Target: DUF5615 domain-containing protein, from bacteria.

Target sequence: MPRTIRFHLDENCSKSICEGLRRRGVDVSTTPEAGLAGSGDEQQLAHCLANGRVLFTQDRDFLRLDAQGVPHAGVVYCVKDTKSVGELIQCLVLIWEIYEPADLAGRVEYP

Starting binder: MSEEEVIEIVKKEKSPLELAEILGADGIRFLNRNGYKPSFKMIEAFMKGDRKAQEEIAKMLREAVKKLQ

Backbone model:
């Protein structure tokens, strides 16, 4: 049974997403908690890869980095203001329930 | 639910709705493990009870089980 994916949320994500995921037992880190505040997007992707975490972001720059071949452990991208906090939590929980880390490694998922 | 349990349920010729209700996420995980990899949008629709998604997933489940025999 999956439930093995661990997420990382970039600093621009609503804190409510982190709280909602954690309430459901999902392992989540955030950029401030990881001591990465002010770091570049490439450094954040490298952190996620090194720690086996799938990045959740609404920042298109991570799509550019993926297209350029920057390695990562998986990216879940959602266009800003297209889903509620509740909808985002539901999508991320479903991903956590369904996928293993290997299913998302090096891939971008568009919920 | 084990892979063997999923196989036995699919073999019993249940409707797409019945398969969705019994298997839920276990059906999707079975497909992923066996290389069928439905799109995330189809998985979302399936989990929300969309009839077309249930029919598509049922078709994939039956094909996956047939291939393992």
């Amino acid at each position: 049974m999956p439930r093995t994916i661990r997420f990382h949320l970039d600093e621009n994500c609503s804190k409510s997403i982190c709280e909602g995921l954690r309430r459901r037992g999902v392992d989540v880190s955030t950029t401030p908690e990881a001591g990465l505040a002010g770091s570049g997007d490439e450094q954040q992707l490298a952190h996620c890869l090194a720690n086996g975490r799938v990045l959740f972001t609404q920042d298109r720059d991570f799509l550019r980095l993926d297209a350029q071949g920057v390695p990562h452990a998986g990216v879940v991208y959602c266009v800003k203001d297209t889903k509620s906090v509740g909808e985002l939590i539901q999508c991320l929980v479903l991903i956590w329930e369904i996928y293993e880390p290997a299913d998302l490694a090096g891939r971008v998922e568009y919920p | 639910m084990s892979e063997e349990e999923v196989i036995e349920i699919v073999k019993k010729e249940k409707s797409p709705l019945e398969l969705a209700e019994i298997l839920g996420a276990d059906g999707i995980r079975f497909l992923n493990r066996n290389g069928y990899k439905p799109s995330f949008k189809m998985i979302e629709a399936f989990m929300k009870g969309d009839r077309k998604a249930q029919e598509e997933i049922a078709k994939m489940l039956r094909e996956a089980v047939k291939k393992l025999q």

All structures and binding effects here are model predictions, so experiments might show something different.

## Round 1: positions 32 and 40

Q: If we changed the binder's Asn32 to Gln and Phe40 to Trp, would predicted binding suffer?

A: Yes, it would. In the starting design, Asn32 only grazes the target's Ile98 and Tyr99, while Phe40, on helix 4, nestles against Cys91, Leu94, Ile95, Tyr99, Glu109 and Pro111. The variant has no reliable placement on the target. The bulkier Trp may fit poorly, but either substitution could be responsible.

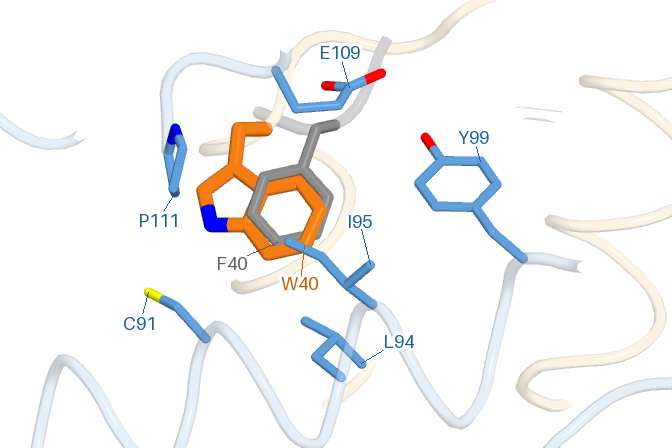
Phe40 to Trp near target Leu94, Ile95 and Pro111, with the old side chain gray, the new one orange and target residues blue. In every panel, a dashed line is a polar contact in that particular model; the text counts only contacts that most of the models share.

## Round 2: position 28

Q: Is Ile28 to Val bad news for predicted binding?

A: No, it's neutral news. This helix 3 residue rests against the target's Ile98 either way, so a slightly smaller hydrophobic side chain seems sufficient. The binder's Ile43 also picks up target Tyr99. With no clear gain, Ile28 stays.

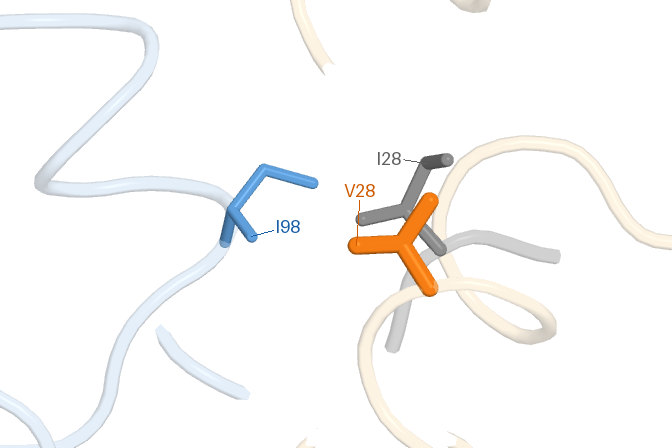
Ile28 to Val beside target Ile98.

## Round 3: positions 40 and 41

Q: Say we engineer Phe40 to Trp and Lys41 to Glu into the binder. Predicted gain, loss or no real change?

A: Loss. Trp40 hydrogen-bonds to the target's Glu109 but gives up Phe's packing on Cys91 and Tyr99. Glu41 removes a positive charge near target Lys83 without finding a steady partner. Elsewhere, the binder's Lys37 loses its salt bridge to Asp103, and its Ile43 leaves Ile98. Trp is again a suspect, though not tested alone.

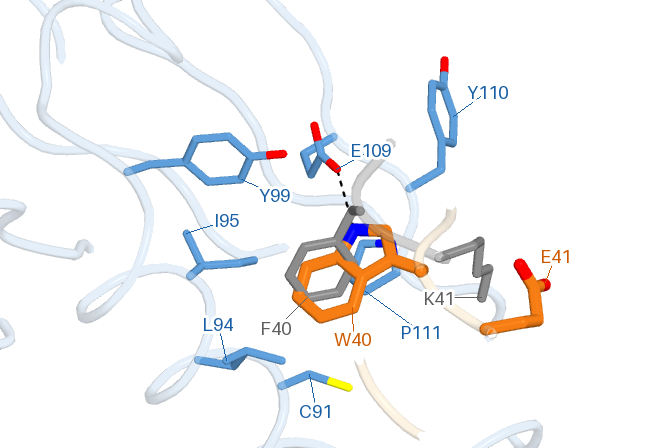
Phe40 to Trp and Lys41 to Glu, with target Cys91, Tyr99 and Glu109.

## Round 4: position 40

Q: Does Phe40 to Ala favour predicted binding or disfavour it?

A: It strongly disfavours it, and the model cannot settle on a bound position. A methyl group can hardly cover the patch around the target's Leu94, Ile95 and Pro111, which suggests that the ring is an anchor.

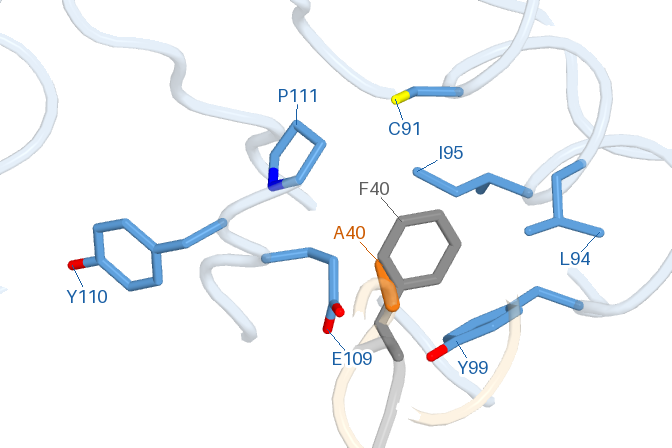
Phe40 to Ala amid target Cys91, Leu94, Ile95 and Pro111.

## Round 5: position 28

Q: What happens to predicted binding if we go with Ile28 to Glu?

A: It gets much weaker, and no convincing complex forms. Val preserved the hydrophobic contact with the target's Ile98, whereas Glu would press a charge against it, probably shedding water with no compensating partner.

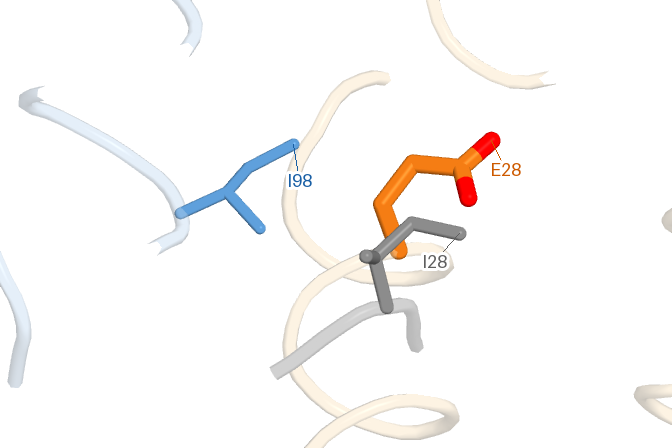
Ile28 to Glu next to target Ile98.

## Round 6: position 29

Q: If Arg29 were changed to Glu, would modelled binding suffer?

A: Yes, badly. Arg29, on helix 3, lies against the target's Pro2 and Ile98 and hydrogen-bonds to the backbone of Glu97. The variant's placement is uncertain. Glu is shorter, cannot donate that bond and brings negative charge to an acidic neighbourhood, any of which could matter.

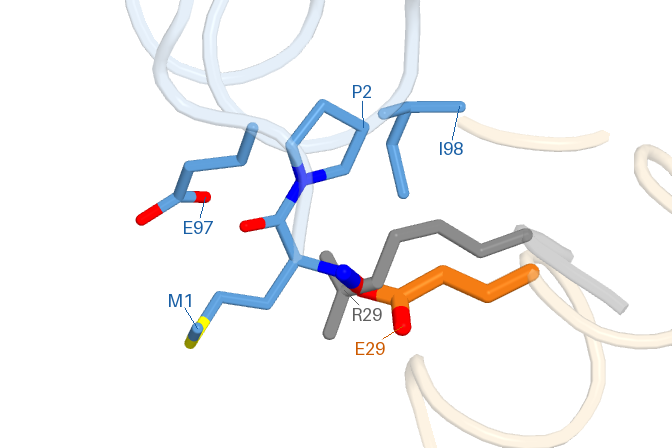
Arg29 to Glu near target Pro2, Glu97 and Ile98.

## Round 7: positions 27 and 43

Q: Are Gly27 to Ala and Ile43 to Lys bad news for predicted binding?

A: No, good news: it rises, and this becomes the working design. Ile43, on helix 4, packed against the target's Leu94 and Ile98. Lys43 instead hydrogen-bonds to Tyr99 and forms a salt bridge with Glu109. Position 27 has no steady target contact before or after, though Ala may stabilise helix 3, so the credit cannot be divided.

The binder also shifts. Its Ala25 meets Ile98, Ile28 reaches Tyr99 and Asn32 hydrogen-bonds to Arg107. Its Arg29 lets go of the Glu97 backbone, and Lys37 parts from Asp103.

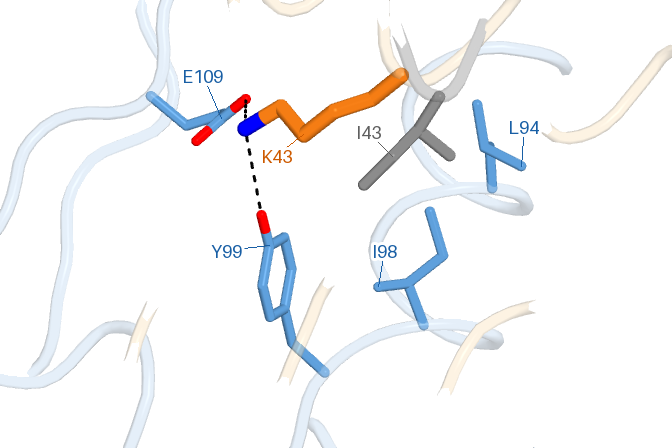
Ile43 to Lys among target Leu94, Ile98, Tyr99 and Glu109.

## Round 8: positions 29 and 40

Q: Say we introduce Arg29 to Lys and Phe40 to Leu. Gain, loss or no real change in computed binding?

A: A large loss, with no dependable docking. In the working design, Arg29 packs against the target's Pro2, Ile98 and Tyr99 and hydrogen-bonds to the Ile98 backbone. Lys keeps the charge but lacks Arg's broad tip, while Leu lacks the flat ring that Phe40 lays against Ile95 and Pro111. Either could contribute.

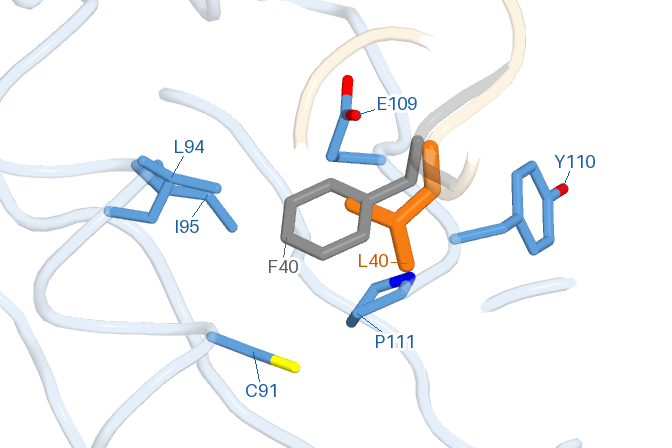
Phe40 to Leu, laid onto the earlier design's pose, near target Leu94, Ile95 and Pro111.

## Round 9: positions 33 and 44

Q: Do Arg33 to Glu and Glu44 to Asn favour predicted binding or disfavour it?

A: They disfavour it sharply. Arg33, on helix 3, forms salt bridges with the target's Glu100 and Asp103, and Glu44, on helix 4, leans on Leu94. The variant has no trustworthy bound arrangement. Charge reversal is a plausible cause, but the shorter Asn may cost packing too.

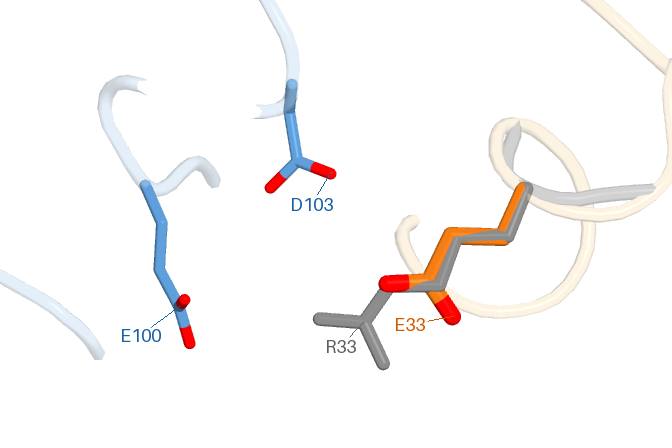
Arg33 to Glu, laid onto the earlier design's pose, beside target Glu100 and Asp103.

## Round 10: position 33

Q: What happens to predicted binding with Arg33 to Glu alone?

A: It gets much weaker. The salt bridges vanish, and Glu33 puts its negative charge close to the target's Asp103. This substitution is damaging by itself, probably because attraction becomes repulsion.

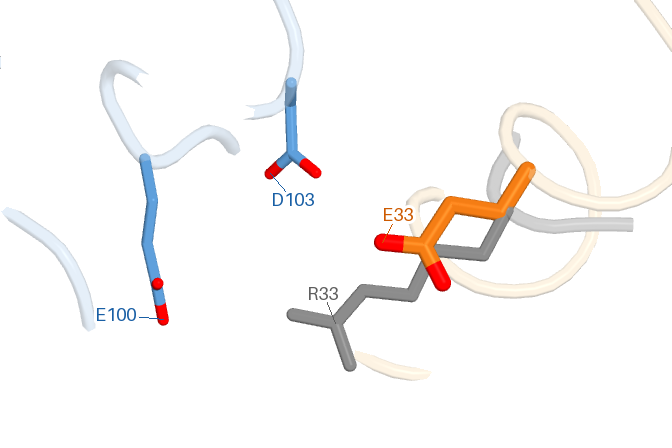
Arg33 to Glu facing target Glu100 and Asp103.

## Round 11: positions 29 and 37

Q: If we made Arg29 to Lys and Lys37 to Tyr, would predicted binding suffer?

A: No, it would hold steady. Lys29 loses the target's Pro2 and Ile98, backbone bond included, but packs against Tyr99 and Asp103 and pairs with Glu100, which the binder's Arg33 releases. In the binder's loop, Tyr37 removes a positive charge near target Arg107 but only brushes it. Gains and losses may cancel, and neither substitution is kept.

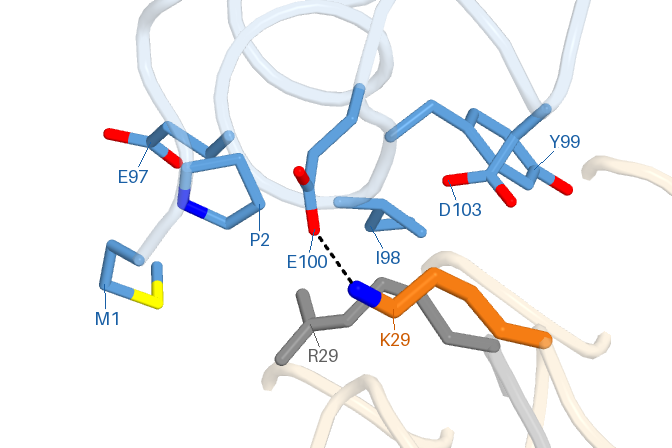
Arg29 to Lys near target Pro2, Ile98, Tyr99, Glu100 and Asp103.

## Round 12: position 44

Q: Is Glu44 to Ser bad news for modelled binding?

A: Yes, it suffers greatly. Glu44 packs against the target's Leu94, presumably through its carbon chain, and Ser hardly reaches. The binder's Asn32 also loses its bond to Arg107, and Phe40 slips off Glu109. Even a charged residue can apparently be valuable for its length.

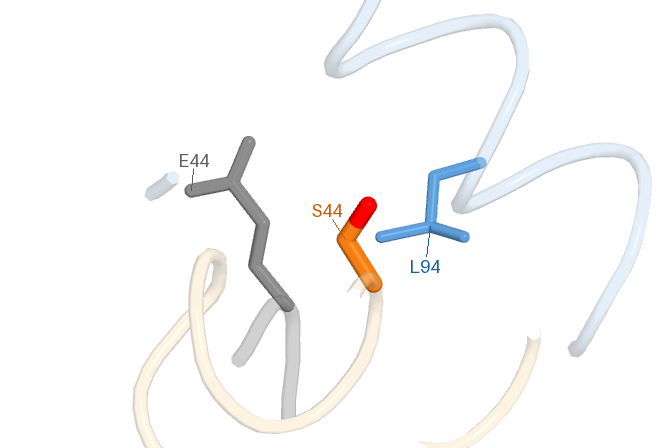
Glu44 to Ser beside target Leu94.

## Round 13: positions 29 and 40

Q: Say we build in Arg29 to Asn and Phe40 to Met. Predicted gain, loss or no real change?

A: A large loss, and the model finds no clear way to seat the binder. Asn is probably too short for Arg's contacts with the target's Pro2, Ile98 and Tyr99, and flexible Met may fill Phe's site less well. Their effects cannot be separated.

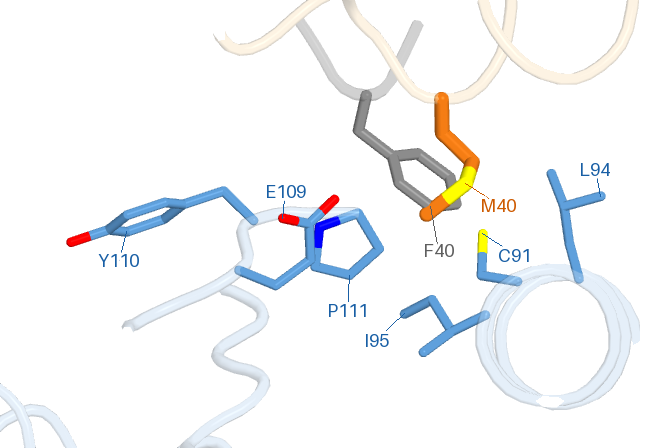
Phe40 to Met among target Cys91, Leu94, Ile95 and Pro111.

## Round 14: position 37

Q: Does Lys37 to Tyr alone favour predicted binding or disfavour it?

A: It favours it, and Tyr37 joins the working design. A like-charge encounter with the target's Arg107 gives way to packing, which suits an aromatic ring beside Arg. The binder's Phe40 gains Tyr110, and its Asn32 swaps packing on Tyr99 for a hydrogen bond. In hindsight, Lys29 probably offset this benefit in round 11.

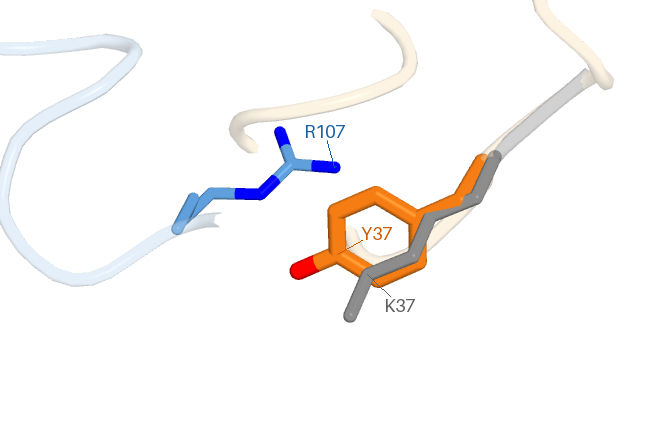
Lys37 to Tyr next to target Arg107.

## Round 15: positions 32 and 47

Q: What happens to predicted binding if we go with Asn32 to Arg and Met47 to Val?

A: It gets much weaker. Arg32, on helix 3, keeps the hydrogen bond to the target's Tyr99, adds one to the Asp103 backbone and forms a salt bridge with Glu109, but sits near positively charged Arg107. Val47, on helix 4, touches Leu94 and Ile98 as Met did. Repulsion may contribute, though the contacts don't explain so large a drop.

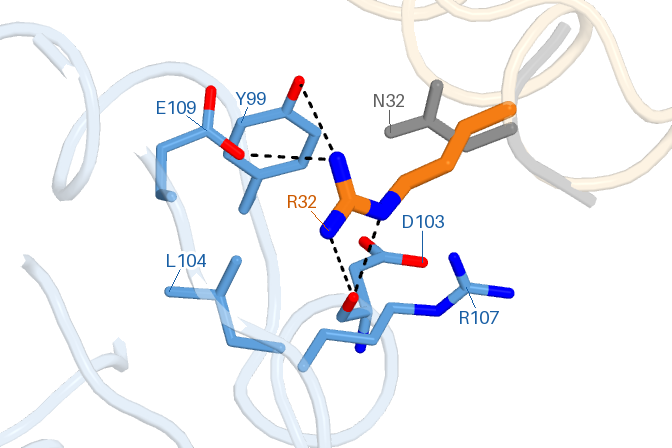
Asn32 to Arg among target Tyr99, Asp103, Arg107 and Glu109.

## Round 16: positions 25 and 47

Q: If we made Ala25 to Tyr and Met47 to Val, would predicted binding suffer?

A: No, it would improve, and both are kept. Ala25, on helix 3, touched only the target's Ile98. Tyr25 spreads across Leu94, Glu97 and Ile98 and hydrogen-bonds to Glu97. Val47 holds Leu94 but loses Ile98, and the binder's Asn32 trades its Tyr99 bond for one to the Asp103 backbone. Tyr25 looks the likelier contributor, although it is not tested alone. Val47's presence here also points to Arg32 as the trouble in round 15.

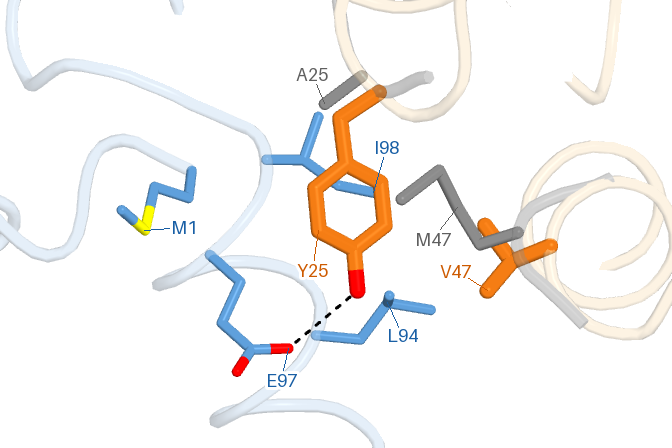
Ala25 to Tyr and Met47 to Val near target Leu94, Glu97 and Ile98.

## What this target wants

The best design comes from round 16, with a confidently modelled interface and far better predicted binding than the start.

Final binder: MSEEEVIEIVKKEKSPLELAEILGYDAIRFLNRNGYYPSFKMKEAFVKGDRKAQEEIAKMLREAVKKLQ

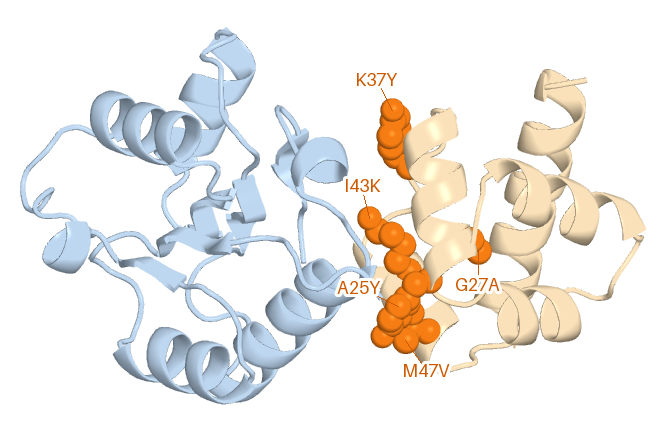
The final complex, with the target pale blue, the binder pale orange and side chains that differ from the start as orange spheres.

The predictions favour covering the target's Leu94, Ile95 and Ile98 with well-fitted side chains. That means Phe at binder position 40, Ile or Val at 28, and enough length at 44 to reach Leu94. Tyr25 and Val47 do well together on the same surface.

Around that patch, they favour Arg29 against the target's Ile98 and Tyr99, Arg33 facing Glu100 and Asp103, and Tyr37 against Arg107. Lys43, introduced with Ala27, complements Tyr99 and Glu109.

They disfavour Glu at binder positions 28, 29 or 33, Ala at 40 and Ser at 44. Trp, Leu or Met at 40, and Gln or Arg at 32, also fare poorly, though only in pairs, so keeping Phe40 and Asn32 is the cautious choice.